# Fitting a nanobody to a mixed aromatic and charged surface on CutA

This site on the divalent-cation tolerance protein CutA sets prolines, aliphatic side chains and aromatic rings among carboxylates and lysines. A binder has to cover the nonpolar parts while finding partners for the charges and backbone groups that it takes out of water.

Target sequence: MLSSYVVILTTTPSRDVSLKIARELVERKLVACVNIIPGVYSVYTWKGKVEEAQEELLIMKTKRELIKEVIKLVKELHPYEVPEIISLNISEGYEEYLKWIDEVVTIRR

Starting nanobody: QLQLVESGGGLVQAGGSMRLSCAASRNVEYLLIGWHRQAPGKQRELVAKIDGDSIDYADSVKGRFTISRDNTKNTVYLQMNSLKVEDTAVYYCAADMKRGDTTYWGQGTQVTVSS

This is the structural model for those sequences.
């Protein structure tokens, strides 16, 4: 069974991109909270070469029903063509924190 | 996904200067972006490209052409000085978004260098 709550992860190339994405998501009530973690060192393949970059990790907390809208907005704001945007299910958590997520996000029908 | 619009082309005399502009629909800071050109009957060739802090030029234009970007205007420029008749071509802006495999092209702008 998948729970109602998820963590969504994305990586960004800069604080400016991180803040733009985080602010838009919170302002539109698509996520309850975004943590911005600097100091991510990424190693990846692009155009047949191994590349390295310093990035930031965004940890977004929201409801399962909002995953598609979050992915859509992050894709629109993200400078990469294929950005990392993955979700992880929250198996359990502090009930009052999870209830707070319910209160602050808005699910469109 | 990414739209590119070139401007600034036209007719110029040999030895003259001209600046091309490429306006992008996304932040140019995170693009691999550059200029290509195609003379009549020839294959399209890379002229200049910028990828972050890395800039490359074709040998035929080194010292004469300068690529630059303005992140606040989402625009990349090609300053062309000491123009030669052989620089006559349609100039295309082209870009790859990072972490992708698609190249996006503008419509092209004609540069004609007369002797």
């Amino acid at each position: 069974m998948l729970s109602s709550y998820v963590v969504i992860l994305t990586t960004t190339p800069s604080r400016d991109v991180s803040l733009k994405i985080a602010r838009e998501l919170v302002e539109r009530k698509l996520v309850a909270c975004v943590n911005i973690i600097p100091g991510v060192y990424s190693v990846y393949t692009w155009k047949g070469k191994v590349e390295e970059a310093q990035e930031e990790l965004l940890i977004m907390k929201t409801k399962r029903e909002l995953i598609k809208e979050v992915i859509k907005l992050v894709k629109e704001l993200h400078p990469y063509e294929v950005p990392e945007i993955i979700s992880l299910n929250i198996s359990e958590g502090y009930e009052e924190y999870l209830k707070w997520i319910d209160e602050v996000v808005t699910i469109r029908r | 996904q990414l739209q590119l619009v070139e401007s600034g082309g036209g007719l110029v005399q040999a030895g003259g200067s001209m600046r091309l502009s490429c306006a992008a629909s996304r932040n140019v800071e995170y693009l691999l972006i550059g200029w290509h050109r195609q003379a009549p009957g020839k294959q399209r060739e890379l002229v200049a490209k910028i990828d972050g802090d890395s800039i490359d030029y074709a040998d035929s234009v080194k010292g004469r052409f300068t690529i630059s970007r303005d992140n606040t205007k989402n625009t990349v420029y090609l300053q062309m000085n000491s123009l030669k008749v052989e620089d006559t071509a349609v100039y295309y802006c082209a870009a790859d978004m990072k972490r992708g495999d698609t190249t996006y092209w503008g419509q092209g702008t004609q540069v004609t260098v007369s002797s």

All structures and binding outcomes here are predictions from a modeled interface, not measurements. Residues are numbered sequentially along each chain, without an antibody numbering scheme.

At the start, the binder's CDR1 uses R26 and Y30 to reach the target around P13, V17 and E76 to P79. Its CDR3, from D96 to Y104, meets a region including target Y44, W46, Y80 and E81. Each step mutates the binder and is compared with the template, the best design so far.

## 1. R99->N

With R99->N in CDR3, predicted binding is reduced. The arginine lies against target Y44 and Y80, forms a salt bridge with E55 and pairs its backbone with that of V82. The variant cannot be placed reliably, probably because asparagine lacks both the reach and the charge. R99 stays.

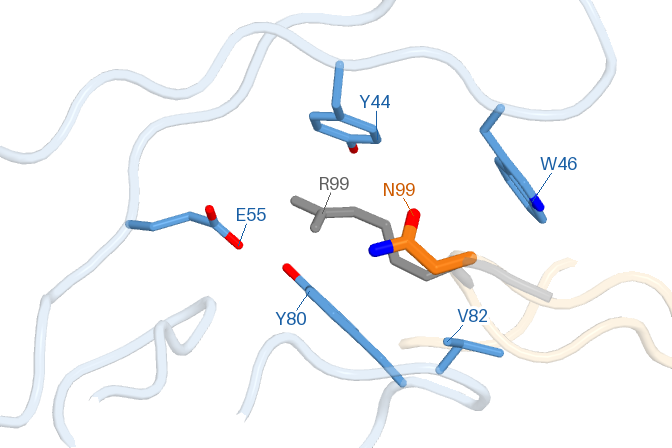
R99->N, with the old side chain in gray, the new one in orange and target Y44, W46, E55, Y80 and V82 in blue. Dashes in these pictures mark polar contacts in a single prediction; the text follows the consensus of the predictions, so the two can differ.

## 2. M97->Y

M97->Y, also in CDR3, greatly reduces predicted binding. Methionine rests against target E81, whereas the tyrosine variant has no dependable placement. Ring bulk or the cost of burying a hydroxyl could be responsible, but the contacts do not say which. The template is kept.

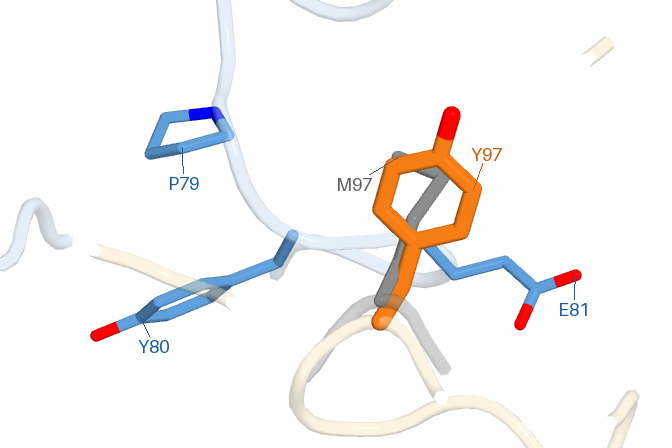
M97->Y beside target P79, Y80 and E81.

## 3. D101->E

Predicted binding is essentially unchanged by D101->E. The CDR3 aspartate only grazes target E81, and the longer glutamate also brushes W46 and K47. Keeping the charge while adding such marginal contacts seems to matter little, and D101 remains.

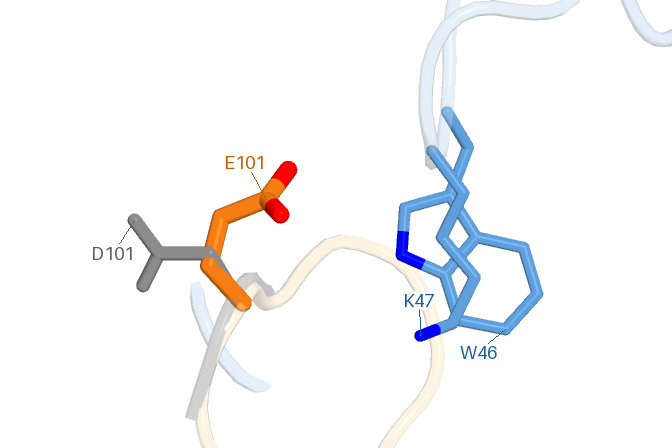
D101->E near target W46 and K47.

## 4. M97->K

M97->K reduces predicted binding and is dropped. Since methionine touches target E81, a lysine might seem well placed for a salt bridge, but no convincing complex emerges. An acidic neighbor is apparently not enough to make this position suit a positive charge.

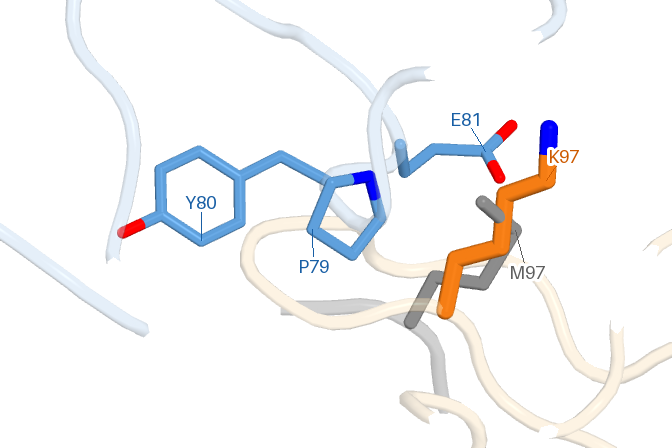
M97->K with target P79, Y80 and E81.

## 5. Y30->V

After Y30->V in CDR1, predicted binding is sharply reduced. Tyrosine covers target P13, V17 and P79 and hydrogen-bonds to S14. The variant's placement is uncertain, but valine is probably too short to span that patch, and it has no hydroxyl. Y30 is retained.

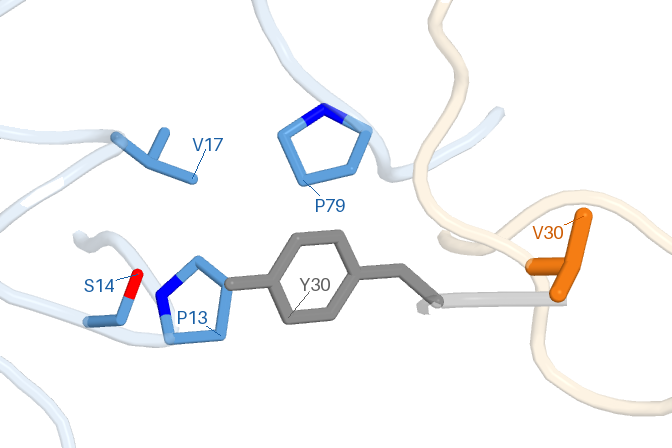
Y30->V overlaid on the earlier pose, with target P13, S14, V17 and P79.

## 6. Y30->W, K98->N and D101->R

Together, Y30->W, K98->N and D101->R greatly reduce predicted binding. Besides enlarging the ring over target P13, V17 and P79, they shorten a lysine that lies on target W46 and Y80 and reverse a charge near E81. No reliable complex results, and the loss cannot be assigned to one mutation. None is kept.

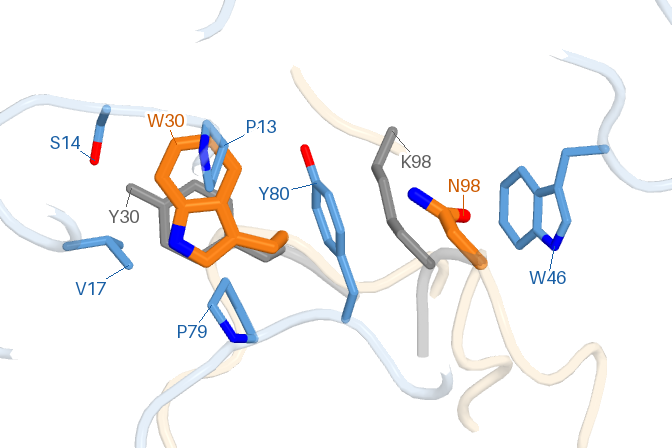
Y30->W and K98->N overlaid on the earlier pose, with target P13, V17, W46, P79 and Y80.

## 7. G100->R

G100->R leaves predicted binding much reduced. This CDR3 glycine hydrogen-bonds to target W46 through its backbone, and the variant has no trustworthy binding geometry. A large side chain may crowd the target or restrict the loop's shape, so the template keeps glycine.

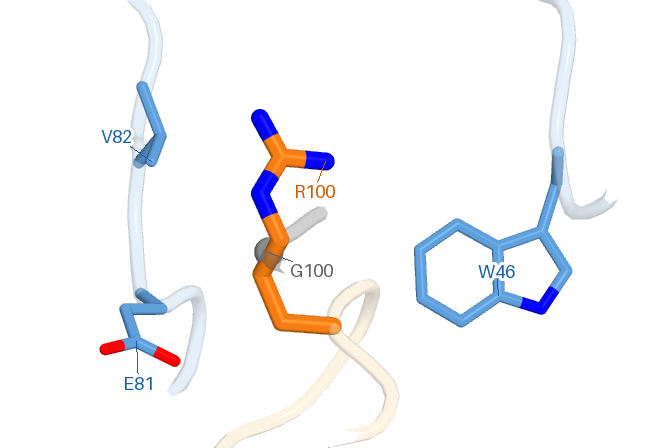
G100->R near target W46, E81 and V82.

## 8. M97->F

With M97->F, predicted binding is improved, and this variant becomes the template. Where methionine meets only target E81, phenylalanine lies across P79, Y80 and E81. The binder shifts, so that its R26 and N27 gain contacts around target K75 and E76. In exchange, binder Y30 leaves target P13 and S14, and binder K98 leaves target Y80.

A flat, nonpolar ring plausibly suits this stretch. The contrast with step 2 suggests that tyrosine's difficulty is its hydroxyl.

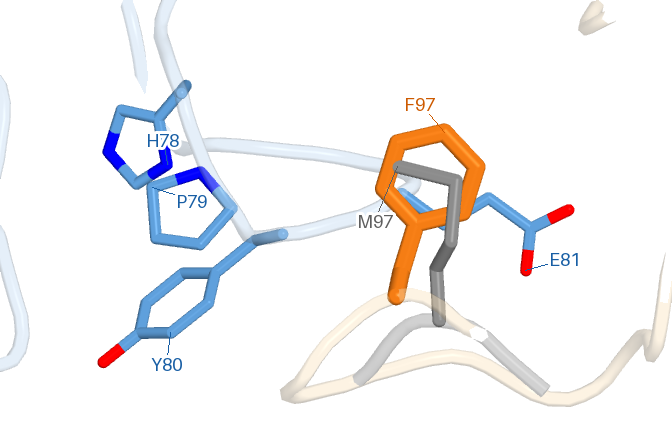
M97->F alongside target H78, P79, Y80 and E81.

## 9. E29->L, L31->I and F97->M

Combining E29->L, L31->I and F97->M strongly reduces predicted binding, and the template stands. The mutations remove a CDR1 salt bridge to target K20, reshape a side chain touching target P79 and undo the phenylalanine. The reversion probably contributes, but the variant cannot be positioned with confidence and the effects are inseparable.

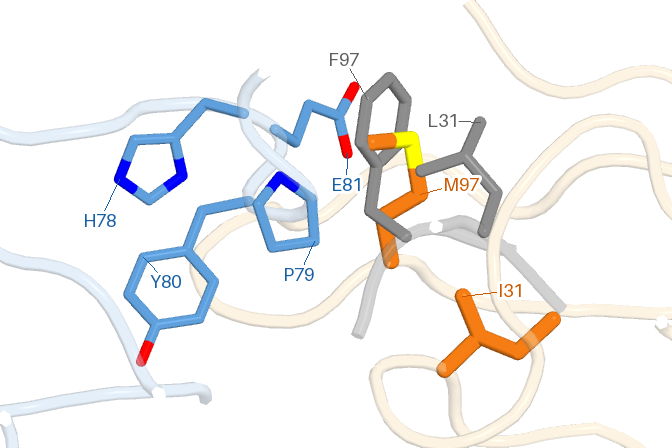
F97->M and L31->I with target H78, P79, Y80 and E81.

## 10. N27->Y

Predicted binding is greatly reduced by N27->Y, which is not adopted. The CDR1 asparagine sits against target E76 and L77, with a hydrogen bond from its backbone to E76. A ring may be hard to accommodate in this template, though the variant's geometry is too uncertain to show why.

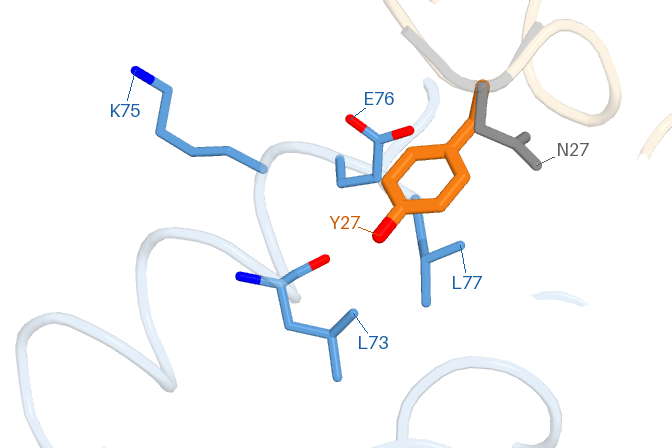
N27->Y overlaid on the earlier pose, with target L73, K75, E76 and L77.

## 11. Y30->W

Y30->W alone leaves predicted binding about unchanged. Tyrosine now contacts target D16, V17, K20 and P79; tryptophan gives up P79 but adds a hydrogen bond to D16. Binder R26 and N27 also rearrange their contacts around target E76. The gains and losses appear to cancel, and tyrosine stays.

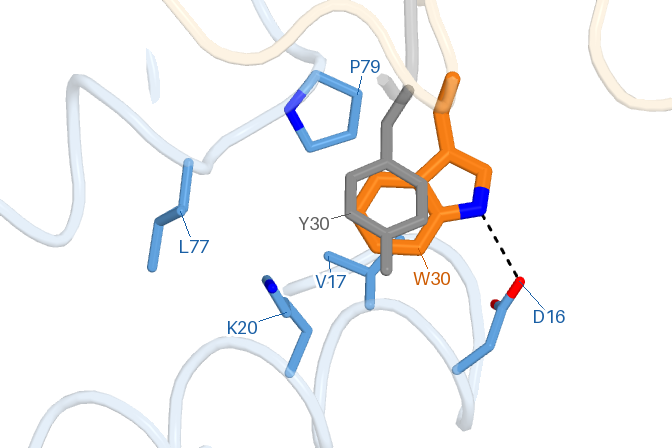
Y30->W among target D16, V17, K20, L77 and P79.

## 12. R26->N, L31->F and Y104->S

With R26->N, L31->F and Y104->S, predicted binding is heavily reduced. In the template, R26 hydrogen-bonds to the target backbone at K75, E76 and H78, L31 touches target P79, and Y104 hydrogen-bonds to target E81. Lost reach or crowding at position 31 could explain the lack of a credible complex. All three are discarded.

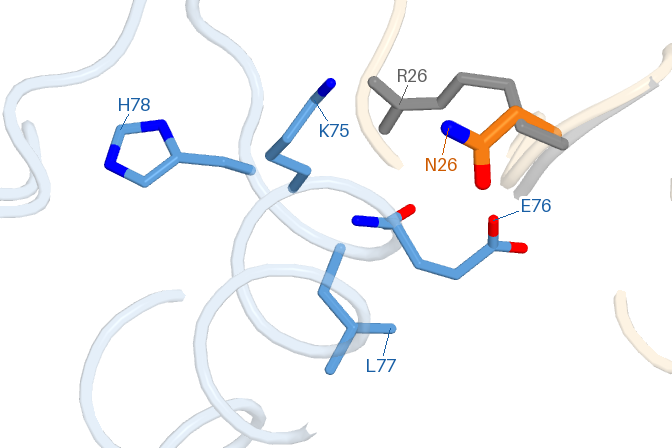
R26->N overlaid on the earlier pose, with target K75, E76, L77 and H78.

## 13. F97->R

F97->R reduces predicted binding, so phenylalanine remains. Arginine hydrogen-bonds to the backbone of target H78 and Y80 and still touches E81, but loses the packing against P79 and Y80. The binder moves: its Y30 regains target P13 and S14, its D96 pairs with target K47, and its R26 loses contacts with target K75, E76 and H78. The new polar bonds seem insufficient compensation.

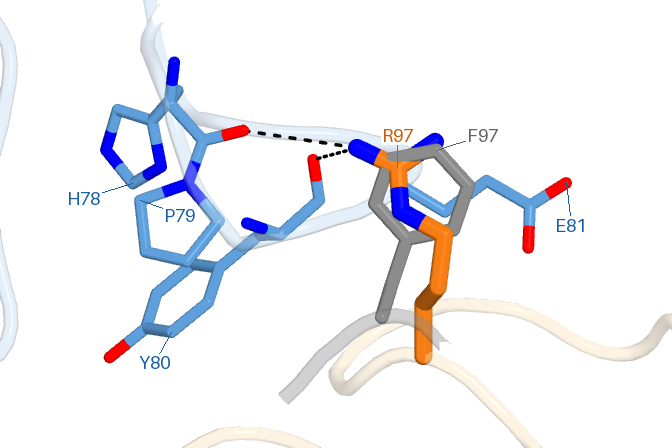
F97->R beside target H78, P79, Y80 and E81.

## 14. N27->Y, Y30->W and Y104->K

Together, N27->Y, Y30->W and Y104->K improve predicted binding, and all three enter the template. Y27 lies against target K20 and L77, pairing its backbone with that of E76. W30 covers target D16, V17, K20 and P79, as tyrosine does, and adds a hydrogen bond to D16. K104 scarcely reaches target E81, giving up Y104's hydrogen bond.

Elsewhere, binder K98 gains contact with target P13, and the backbone of binder T102 bonds to target E81. Binder R26 loses its bond to target K75, while binder E29 trades its salt bridge with target K20 for a like-charge approach to D16.

N27->Y alone is very costly, Y30->W alone is neutral, and Y104->K is untested alone. The mutations may depend on one another, and none can take the credit.

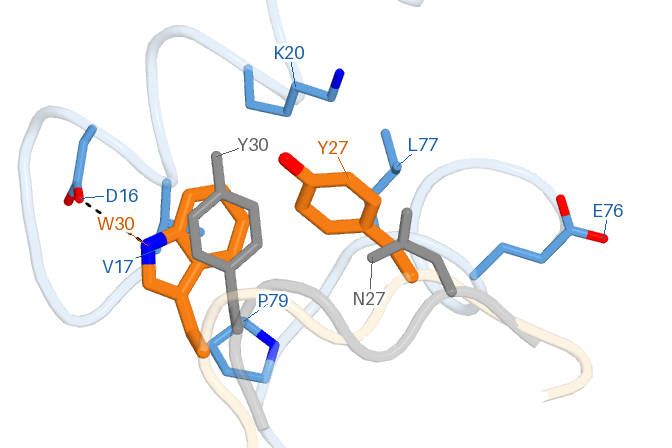
Y30->W and N27->Y with target D16, V17, K20, E76, L77 and P79.

## 15. F97->R

On this template, F97->R greatly reduces predicted binding and is rejected. Phenylalanine still spans target P79, Y80 and E81, and this time the arginine variant finds no well-defined position. Perhaps the remodeled interface is less able to shift around it.

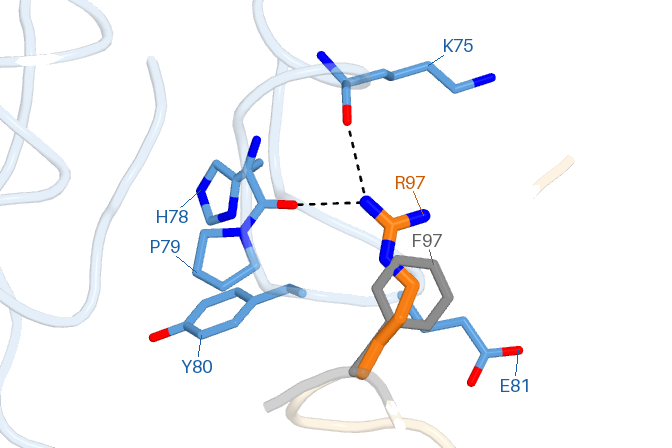
F97->R near target K75, H78, P79, Y80 and E81.

## 16. W30->L, K98->G and G100->R

W30->L, K98->G and G100->R leave predicted binding sharply reduced, with no reliable placement, and none is retained. They remove the indole bonded to target D16 and the lysine lying on P13 and P79, and add bulk near W46 and E81. Step 7 makes G100->R a suspect, but any of the three may contribute.

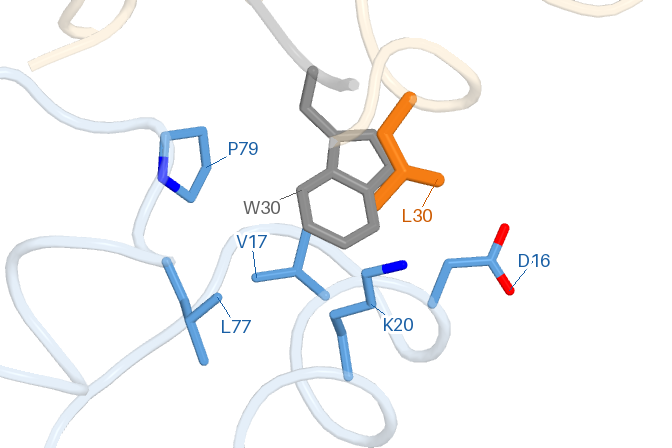
W30->L among target D16, V17, K20, L77 and P79.

## 17. R99->F

Predicted binding is strongly reduced by R99->F. Arginine now both lies against and hydrogen-bonds to target Y44 and Y80, keeps its salt bridge with E55 and pairs backbones with E81. Phenylalanine could offer packing but none of the side-chain polar bonds, which may be why its placement is unresolved. R99 stays.

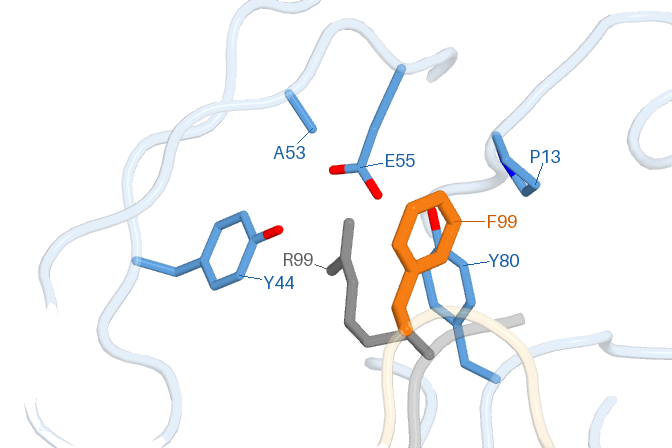
R99->F overlaid on the earlier pose, with target P13, Y44, A53, E55 and Y80.

## 18. D101->T

D101->T greatly reduces predicted binding and is not kept. Peripheral at the start, the aspartate now forms a salt bridge with target K47. Threonine preserves the contact with target W46 and the backbone bond to E81 but loses that bridge, a likely cause. Binder W30 also loses its bond to target D16, and binder F97 its contact with target P79. Relieving binder E29's approach to D16 evidently does not compensate.

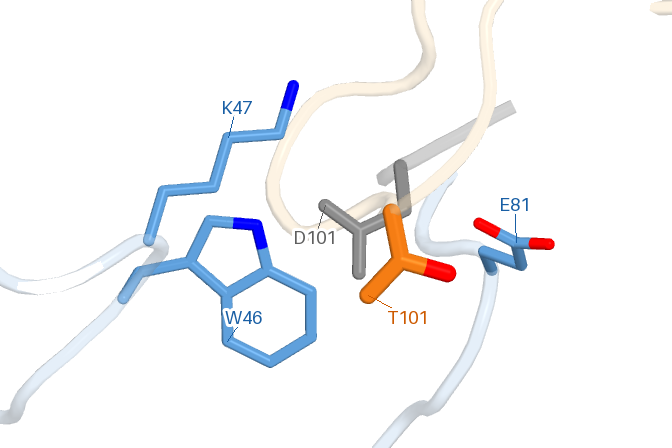
D101->T with target W46, K47 and E81.

## What this surface asks of a binder

The best design is the template from step 14, carrying N27->Y, Y30->W, M97->F and Y104->K. Its predicted binding is greatly improved over the start, although confidence in the modeled interface is moderate.

Final sequence: QLQLVESGGGLVQAGGSMRLSCAASRYVEWLLIGWHRQAPGKQRELVAKIDGDSIDYADSVKGRFTISRDNTKNTVYLQMNSLKVEDTAVYYCAADFKRGDTTKWGQGTQVTVSS

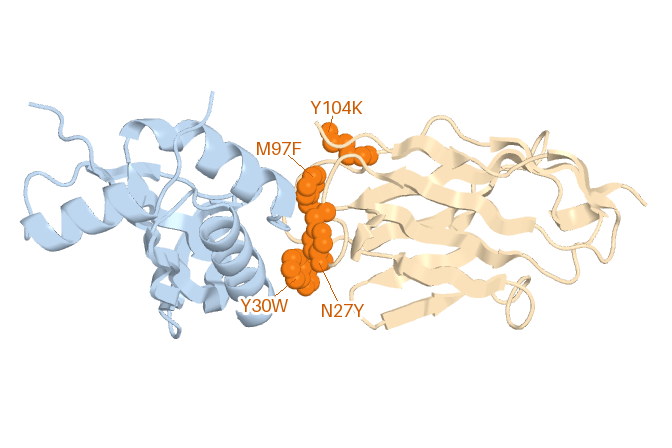
The final complex, with the target in pale blue, the binder in pale orange and side chains that differ from the start as orange spheres.

In CDR3, the predictions favor phenylalanine at 97 across target P79 to E81, arginine at 99 to serve Y44, Y80 and E55 together, and an acidic residue at 101 facing K47. In CDR1, they favor a large aromatic at 30 over target V17 and P79, and accept tyrosine at 27 only in the combination with W30 and K104. Binder R26, L31 and K98 also line the interface, but their individual importance is untested.

The predictions disfavor a hydroxyl or positive charge at 97, a small side chain at 30, neutral replacements at 99 or 101, and arginine in place of G100. They point to a binder that covers the nonpolar patches with rings and places its CDR3 charges where target E55 and K47 can answer them.